# A minibinder against the protease Prp, edit by edit

Our starting design was a 78-residue minibinder that laid its first and third helices against Prp, the ribosomal processing cysteine protease of Bacillales. All the structures and binding effects here were computed, and none was measured in a laboratory.

Target sequence: MIYVTIERLALDTPHILSFVVEGHAEFDVKGKDLVCAAVSAISVGTCNSIESLTGVIPIHEMEPGLLDVTIPDSARDNSETWNQVQLIIESMLVMLQTIEQTYGDYITIETIYHKGG

Starting design: NNLNLSREAIEVLARARLSALQRLDGGEDFDEVAEETYDLLYDAYIENGFTDEEYDYITGEAALFLDAFEEAARRRAQ

Structure prediction before any mutation:
């Protein structure tokens, strides 16, 4: 099972603070191999896009089957930059949800809230 | 600010990725799926009137996900 956890600030201010993707390195398991390839490309590509397109360097840990990404607090100092980072991560979420619609037995997407949670 | 993608372009890319995934999972030939994926993106570019920048983005992303799928598909053939 691939697990995606999105941490948002609060229900009324749902800015994405971090995301974790795990279980996406099971390339030898038929039925999950292509889904793992898709999720890996989306999540790592999102990390690279944040840095390349906005200049923000995410705080991240990356190992086989684990990607843990936190957006540094300093990114909030410029609202335009912050909004660009949010758009990139929301695009990632759209792509993961599109896979989940058909491969929901292989991927679970959860949202947690920093405030209220 | 370089990022000027329409919602339609993001959704076309997402569906192209899902379609390629489903076809390869169903055992279709990688080269055939890859070629038809690019054809689908070109047709969407023309039909939706995407900008050249949007088209460059979606084909660049397709190259990345097709590379990842090729490795997985090659492992299945072994």
């Amino acid at each position: 099972m691939i697990y995606v956890t999105i941490e948002r600030l609060a229900l009324d201010t749902p800015h994405i603070l971090s995301f974790v993707v795990e279980g996406h390195a099971e390339f030898d398991v038929k039925g999950k191999d292509l889904v793992c390839a898709a999720v890996s490309a989306i999540s790592v590509g999102t990390c690279n896009s944040i840095e390349s397109l906005t200049g923000v360097i995410p705080i991240h840990e990356m190992e086989p089957g684990l990607l843990d990404v936190t957006i540094p607090d300093s990114a909030r100092d410029n609202s335009e930059t912050w909004n660009q980072v949010q758009l990139i991560i929301e695009s990632m979420l759209v792509m993961l949800q599109t896979i989940e619609q058909t491969y929901g037995d292989y991927i679970t997407i959860e949202t947690i809230y920093h405030k209220g949670g | 600010n370089n990022l000027n993608l329409s919602r339609e372009a993001i959704e076309v890319l997402a569906r192209a990725r899902l379609s390629a995934l489903q076809r390869l999972d169903g055992g279709e030939d990688f080269d055939e799926v890859a070629e038809e994926t690019y054809d689908l993106l070109y047709d969407a570019y023309i039909e939706n009137g995407f900008t050249d920048e949007e088209y460059d983005y979606i084909t660049g992303e397709a190259a990345l996900f097709l590379d990842a799928f090729e490795e997985a598909a090659r492992r299945r053939a072994q």

On the binder's helix 1, Leu13, Ala14 and Arg17 covered target Ile42, Met95 and Thr98, while Leu18, Leu21, Gln22 and Asp25 gathered around target Tyr103. On helix 3, Phe69, Ala72 and Arg76 met target Leu34, and Arg76 formed a salt bridge with target Asp33. In the binder's opening loop, Leu3 rested on target Leu53 and Ile88.

## The two helical faces

The first variant had methionine in place of Glu61, valine in place of Phe65 and leucine in place of Ala73. Its predicted binding strength was far higher than the start's. Neither Glu61 nor Phe65 had kept a steady contact, but Met61 reached target Gly45, and Val65 sat on target Ala38 and Ala41. Leu73 firmed up a marginal contact with target Leu34, although Asp25 lost a hydrogen bond to target Tyr103. Helix 3 probably matched this nonpolar surface better, but no single edit could take the credit. This became the working design.

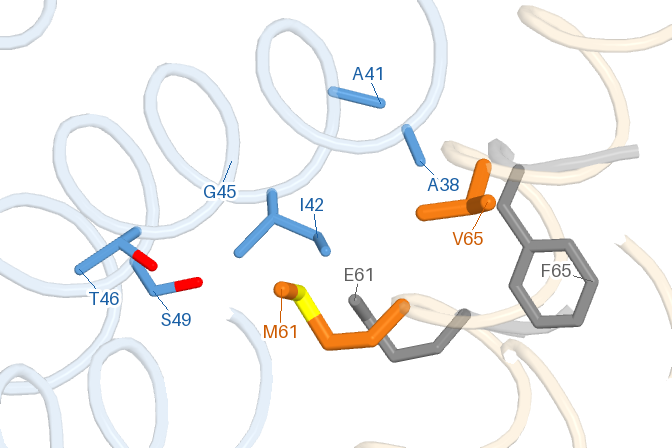
Valine in place of Phe65 and methionine in place of Glu61 near target Ala38, Ala41 and Gly45, with old side chains gray, new ones orange and target residues blue. In every panel, a dashed line is a polar contact in that particular model; the text goes by what most predictions agree on, which may be fewer bonds.

Next came tyrosine in place of Ile10, leucine in place of Ala14 and valine in place of Leu64. Computed affinity fell sharply from the working design's. Ile10 had lain against target Ser91 and Val94, Ala14 against target Met95 and Thr98, and Leu64 at the margin. The variant had no reliable bound arrangement, so crowding along helix 1 was only a guess.

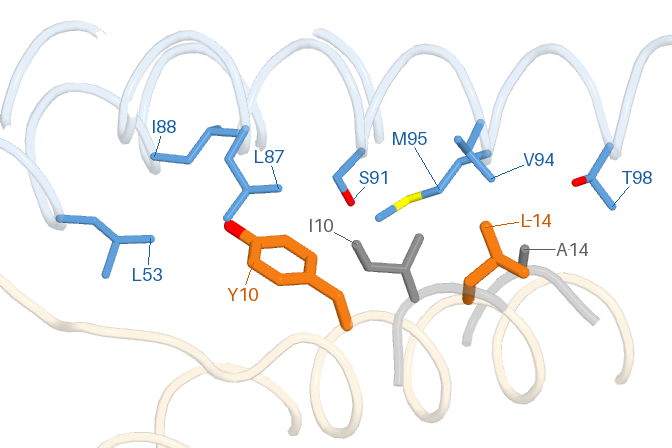
Tyrosine in place of Ile10 and leucine in place of Ala14, near target Ser91, Val94, Met95 and Thr98.

Alanine in place of both Leu21 and Asp25 gave a large loss in predicted affinity. Leu21 had bridged target Leu34 and Tyr103, which Asp25 only brushed. The variant could not be placed with confidence, perhaps because that hydrophobic bridge was gone.

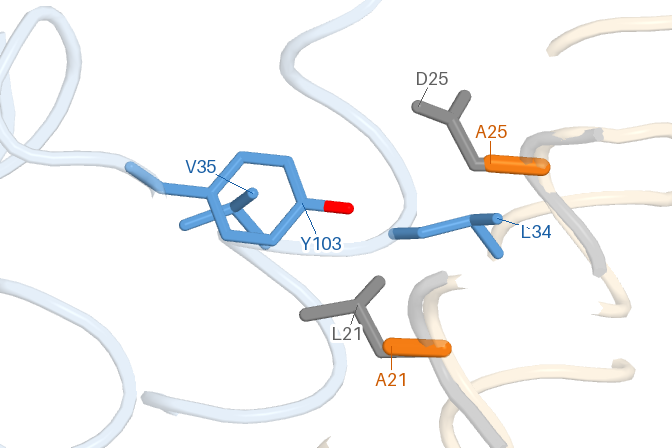
Alanine in place of Leu21 and Asp25, laid onto the earlier design's pose beside target Leu34, Val35 and Tyr103.

With tyrosine in place of Val65 and isoleucine in place of Ala68, modelled binding went down steeply. Yet both kept their partners: Tyr65 added target Ile42 to Ala38 and Ala41, and Ile68 added target Ala41 to Ala37. The contacts did not explain the loss, though bulkier side chains may have held the helices apart.

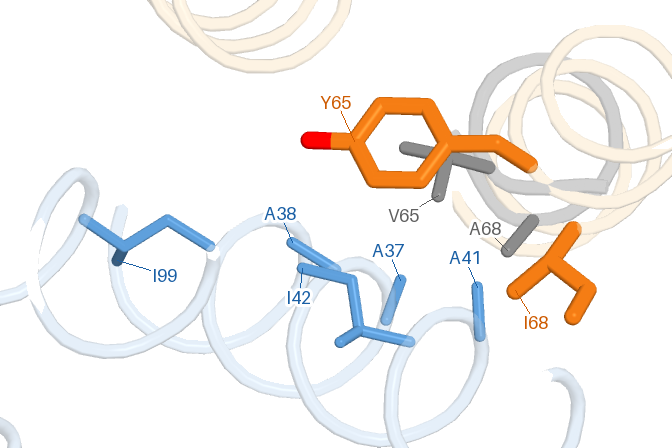
Tyrosine in place of Val65 and isoleucine in place of Ala68, near target Ala37, Ala38, Ala41 and Ile42.

## The ends of the interface

For proline in place of Ile10 and tyrosine in place of Arg75, estimated affinity was far below the working design's. Pro10 kept target Ser91 but let go of Val94, and Tyr75 gave up the arginine's contact with target Phe27. Proline may also have disturbed helix 1. A new hydrogen bond from binder Tyr57 to target Ser91 did not compensate.

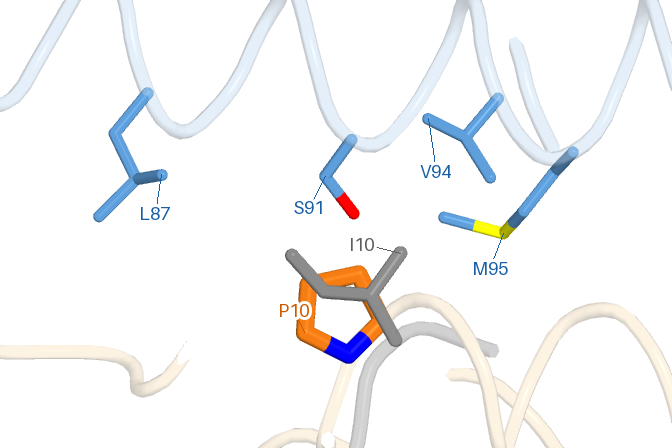
Proline in place of Ile10, near target Leu87, Ser91, Val94 and Met95.

Another variant carried alanine in place of Asn2, glutamate in place of Leu3 and tyrosine in place of Val65. Predicted binding looked much weaker. Position 2 traded a hydrogen bond to target Glu80 for contact with target Gln84. Glu3 left target Leu53 and Ile88, a greasy patch presumably ill suited to a charge, and Tyr65 only grazed target Ala41.

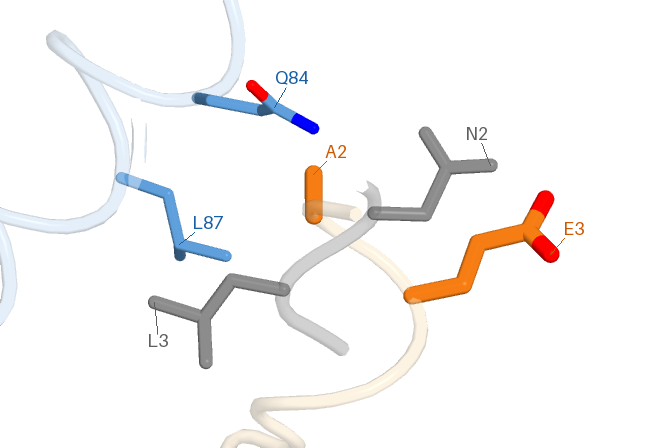
Glutamate in place of Leu3 and alanine in place of Asn2 near target Gln84 and Leu87, with the old binder laid onto the new pose.

## Around target Met95 and Leu34

Then came phenylalanine in place of Arg17 and leucine in place of Tyr57. Computed affinity improved over the working design. Phe17 met target Ile42 and Met95, as the arginine had, and Leu57 kept the tyrosine's partner, target Leu53. Elsewhere, binder Leu3, Leu21 and Arg76 picked up target Gln84, Val35 and Lys30, respectively. A ring plausibly suited two hydrophobic neighbors better than a charged chain, but this variant alone could not separate the edits. Both were carried forward.

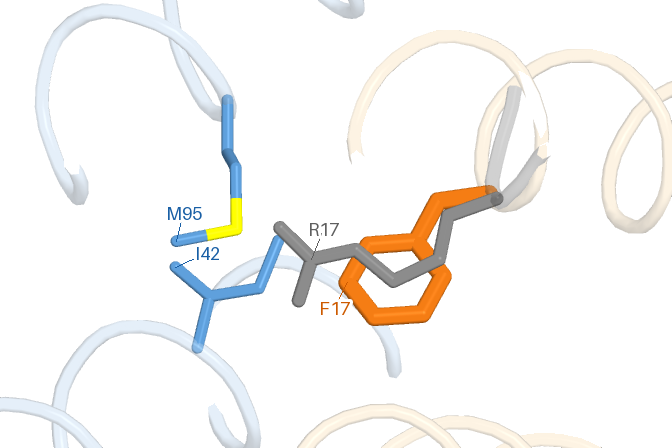
Phenylalanine in place of Arg17, beside target Ile42 and Met95.

Leucine in place of Val65 with valine in place of Ala72 brought a heavy loss in predicted affinity. Leu65 still lay on target Ala38 and Ala41, and Val72 engaged target Phe27, Asp33 and Leu34, where the alanine had made only faint contacts. Binder Phe17, however, lost target Ile42, suggesting that added bulk on helix 3 had shifted the fit.

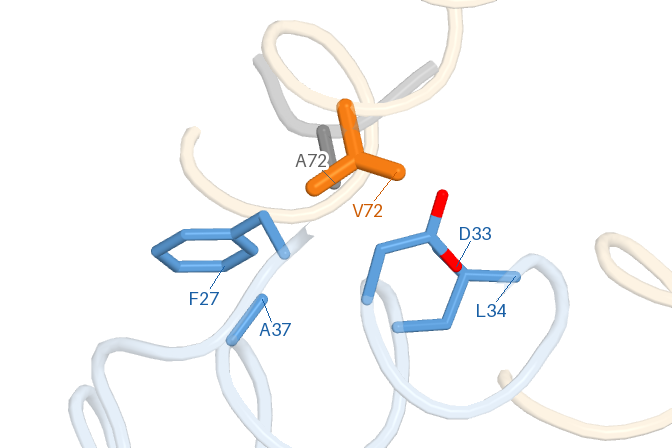
Valine in place of Ala72, near target Phe27, Asp33, Leu34 and Ala37.

With tryptophan in place of Glu11, proline in place of Leu21 and isoleucine in place of Leu64, modelled binding went far down. No dependable complex emerged. Glu11 and Leu64 had been peripheral, whereas Leu21 had nestled among target Leu34, Val35 and Tyr103. That made the proline the likeliest cause, though not an isolated one.

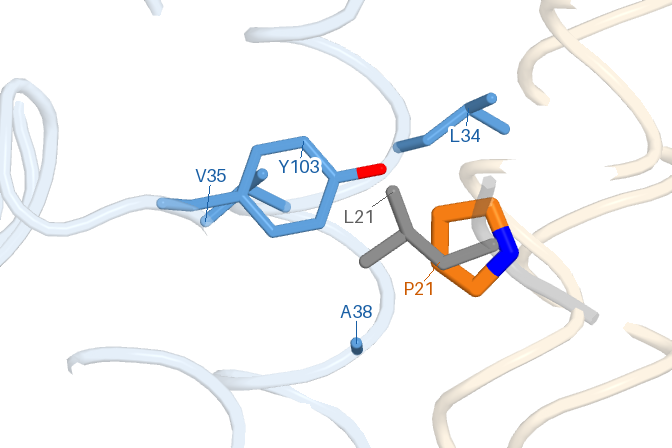
Proline in place of Leu21, near target Leu34, Val35, Ala38 and Tyr103.

For proline in place of Leu24 alone, affinity was estimated to be much lower than the working design's. Leu24 had only skimmed target Leu34, yet the whole binder's placement became uncertain. Proline lacks the backbone hydrogen that a helix needs for hydrogen bonding, so the damage was probably to helix 1 itself.

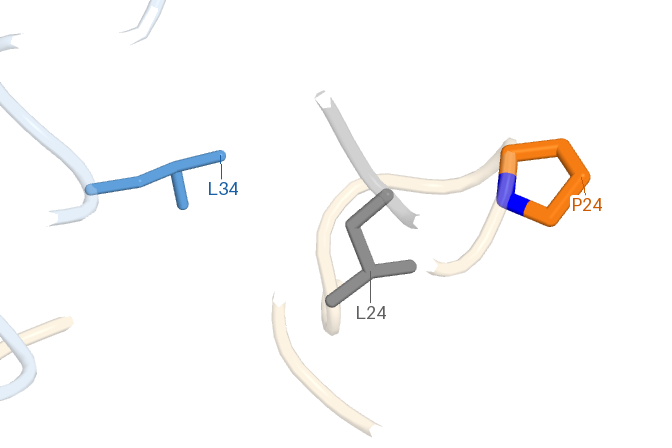
Proline in place of Leu24, beside target Leu34.

## Beside target Leu53 and Val94

Tyrosine in place of Leu57 restored the starting residue, and predicted binding strength was higher than the working design's. Both side chains leaned on target Leu53, so the contacts offered no explanation. This became the working design. It differed from the first variant only by Phe17, which showed that phenylalanine was favored in its own right.

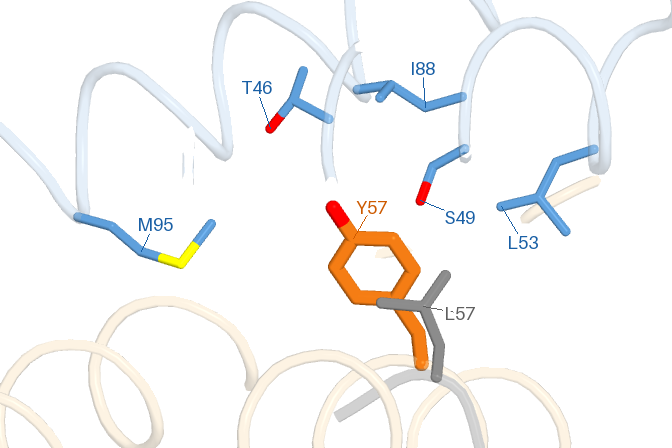
Tyrosine in place of Leu57, near target Thr46, Ser49, Leu53 and Ile88.

Isoleucine in place of Glu11 left computed affinity about the same. The glutamate had scarcely reached target Val94, and the isoleucine found no lasting partner, so this position seemed to contribute little. The working design kept Glu11.

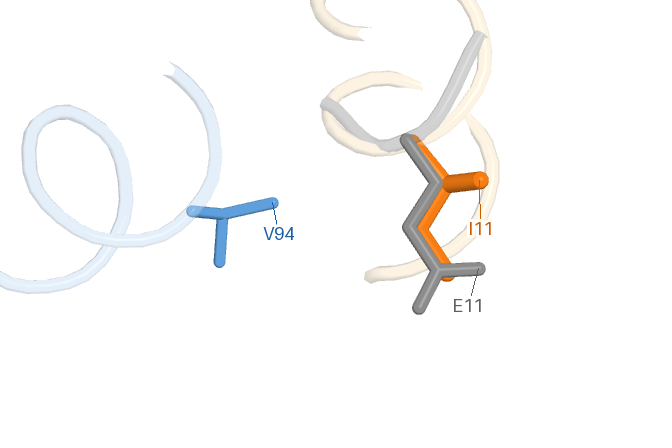
Isoleucine in place of Glu11, near target Val94.

Tyrosine in place of Ala14 with glutamine in place of Leu64 produced a large predicted loss in affinity. Tyr14 kept target Val94, Met95 and Thr98, and position 64 stayed marginal. Farther along, though, binder Leu18 lost target Thr102 and Tyr103, and Leu21 lost target Val35. The large ring may have levered helix 1 outward.

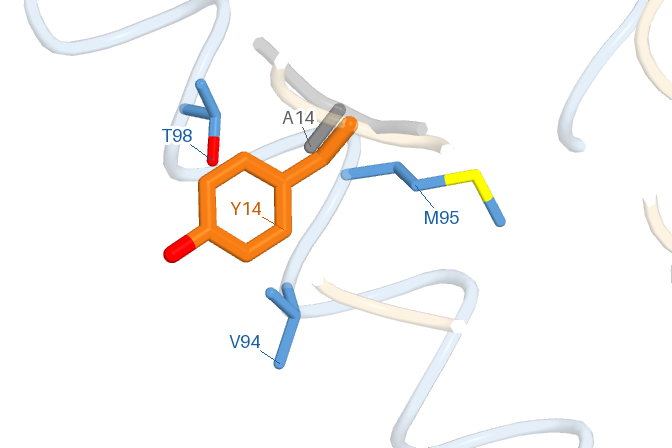
Tyrosine in place of Ala14, beside target Val94, Met95 and Thr98.

## Toward target Asp33 and Tyr103

With serine in place of Phe17, asparagine in place of Tyr57 and tryptophan in place of Ala72, modelled binding dropped sharply. No convincing bound structure remained. Small polar residues had replaced the rings covering target Ile42, Met95 and Leu53, while a very large one stood where alanine had brushed target Asp33, Leu34 and Ala37. Lost packing, crowding or both could have been responsible.

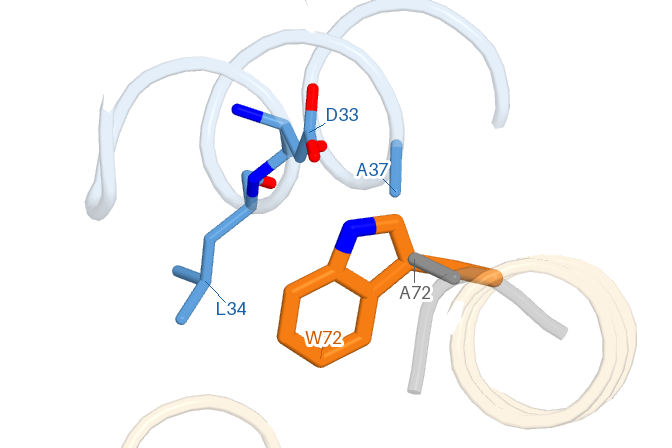
Tryptophan in place of Ala72, near target Asp33, Leu34 and Ala37.

For phenylalanine in place of Gln22 and methionine in place of Asp25, estimated affinity was far lower than the working design's. Met25 settled on target Gly31 and Tyr103, which the aspartate had only grazed, but Phe22 largely gave up the glutamine's contact with target Tyr103. Binder Leu18 also lost target Thr102, and Arg76 lost target Leu34. These greasier side chains apparently unsettled the surrounding fit.

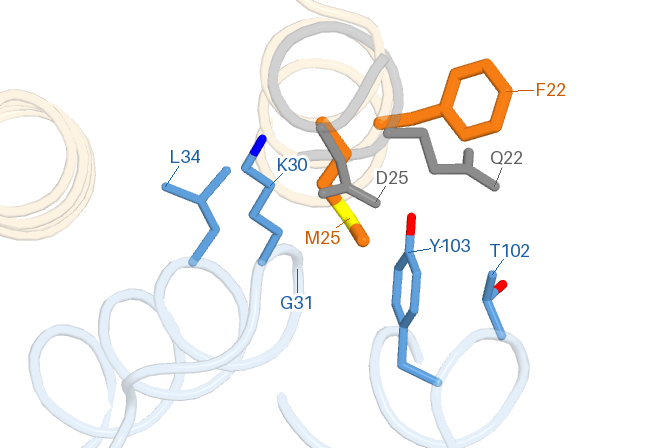
Methionine in place of Asp25 and phenylalanine in place of Gln22, near target Gly31, Leu34, Thr102 and Tyr103.

A further variant had serine in place of Tyr57, leucine in place of Ala68 and aspartate in place of Arg76. Its predicted binding was much weaker, and its position on the target was unresolved. Tyr57 had covered target Leu53, Ala68 had fitted against target Ala37, and Arg76 had paired with target Asp33. Aspartate would be expected to turn that attraction into repulsion, but any of the edits could have contributed.

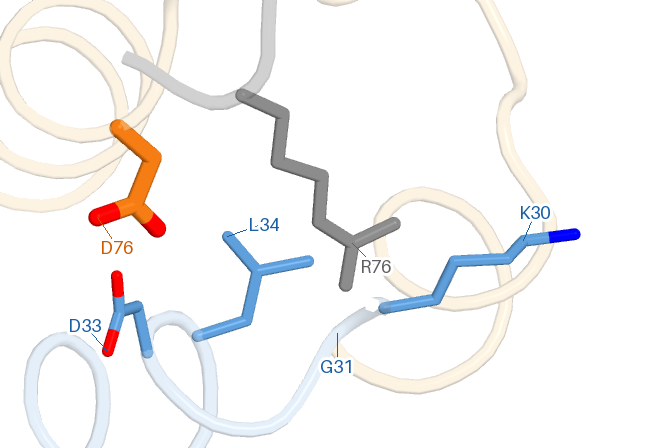
Aspartate in place of Arg76, near target Lys30, Asp33 and Leu34.

## The whole interface

The best design overall was the variant that restored Tyr57. It differed from the start by Phe17, Met61, Val65 and Leu73, and was predicted to bind far better, through a confidently modelled interface.

Final design: NNLNLSREAIEVLARAFLSALQRLDGGEDFDEVAEETYDLLYDAYIENGFTDEEYDYITGMAALVLDAFEEALRRRAQ

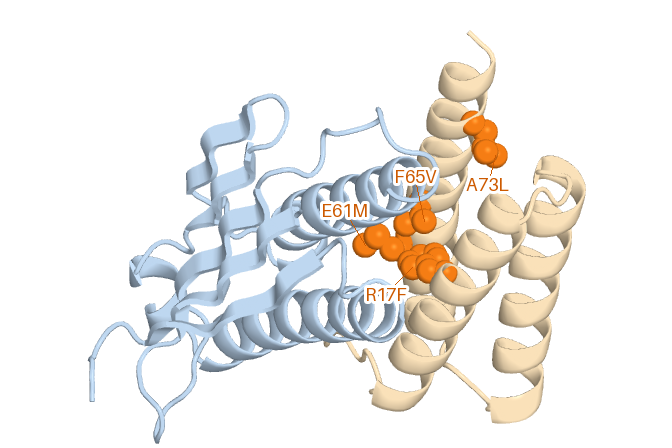
The final complex, with the target pale blue, the binder pale orange and the side chains that differ from the start as orange spheres.

So what did this target want? On helix 1, the predictions favored hydrophobic side chains: Ile10 against target Ser91 and Val94, an aromatic ring at 17 against target Ile42 and Met95, and leucines at 18 and 21 around target Tyr103. Binder Leu3 and Tyr57 covered target Leu53, with tyrosine preferred over leucine at 57.

On helix 3, they favored Met61, Val65 and Leu73 as a set, with compact side chains at 65 and 68 facing the target's alanines. Phe69 and Leu73 covered target Leu34, and Arg76 offered target Asp33 a positive charge, despite lying near target Lys30.

The predictions disfavored proline in helix 1. They also went against variants with extra bulk at binder positions 14, 65, 68 or 72, smaller side chains at 17 or 21, greasy ones at 22 and 25, or negative charge at 3 or 76, though those warnings all came from combined edits.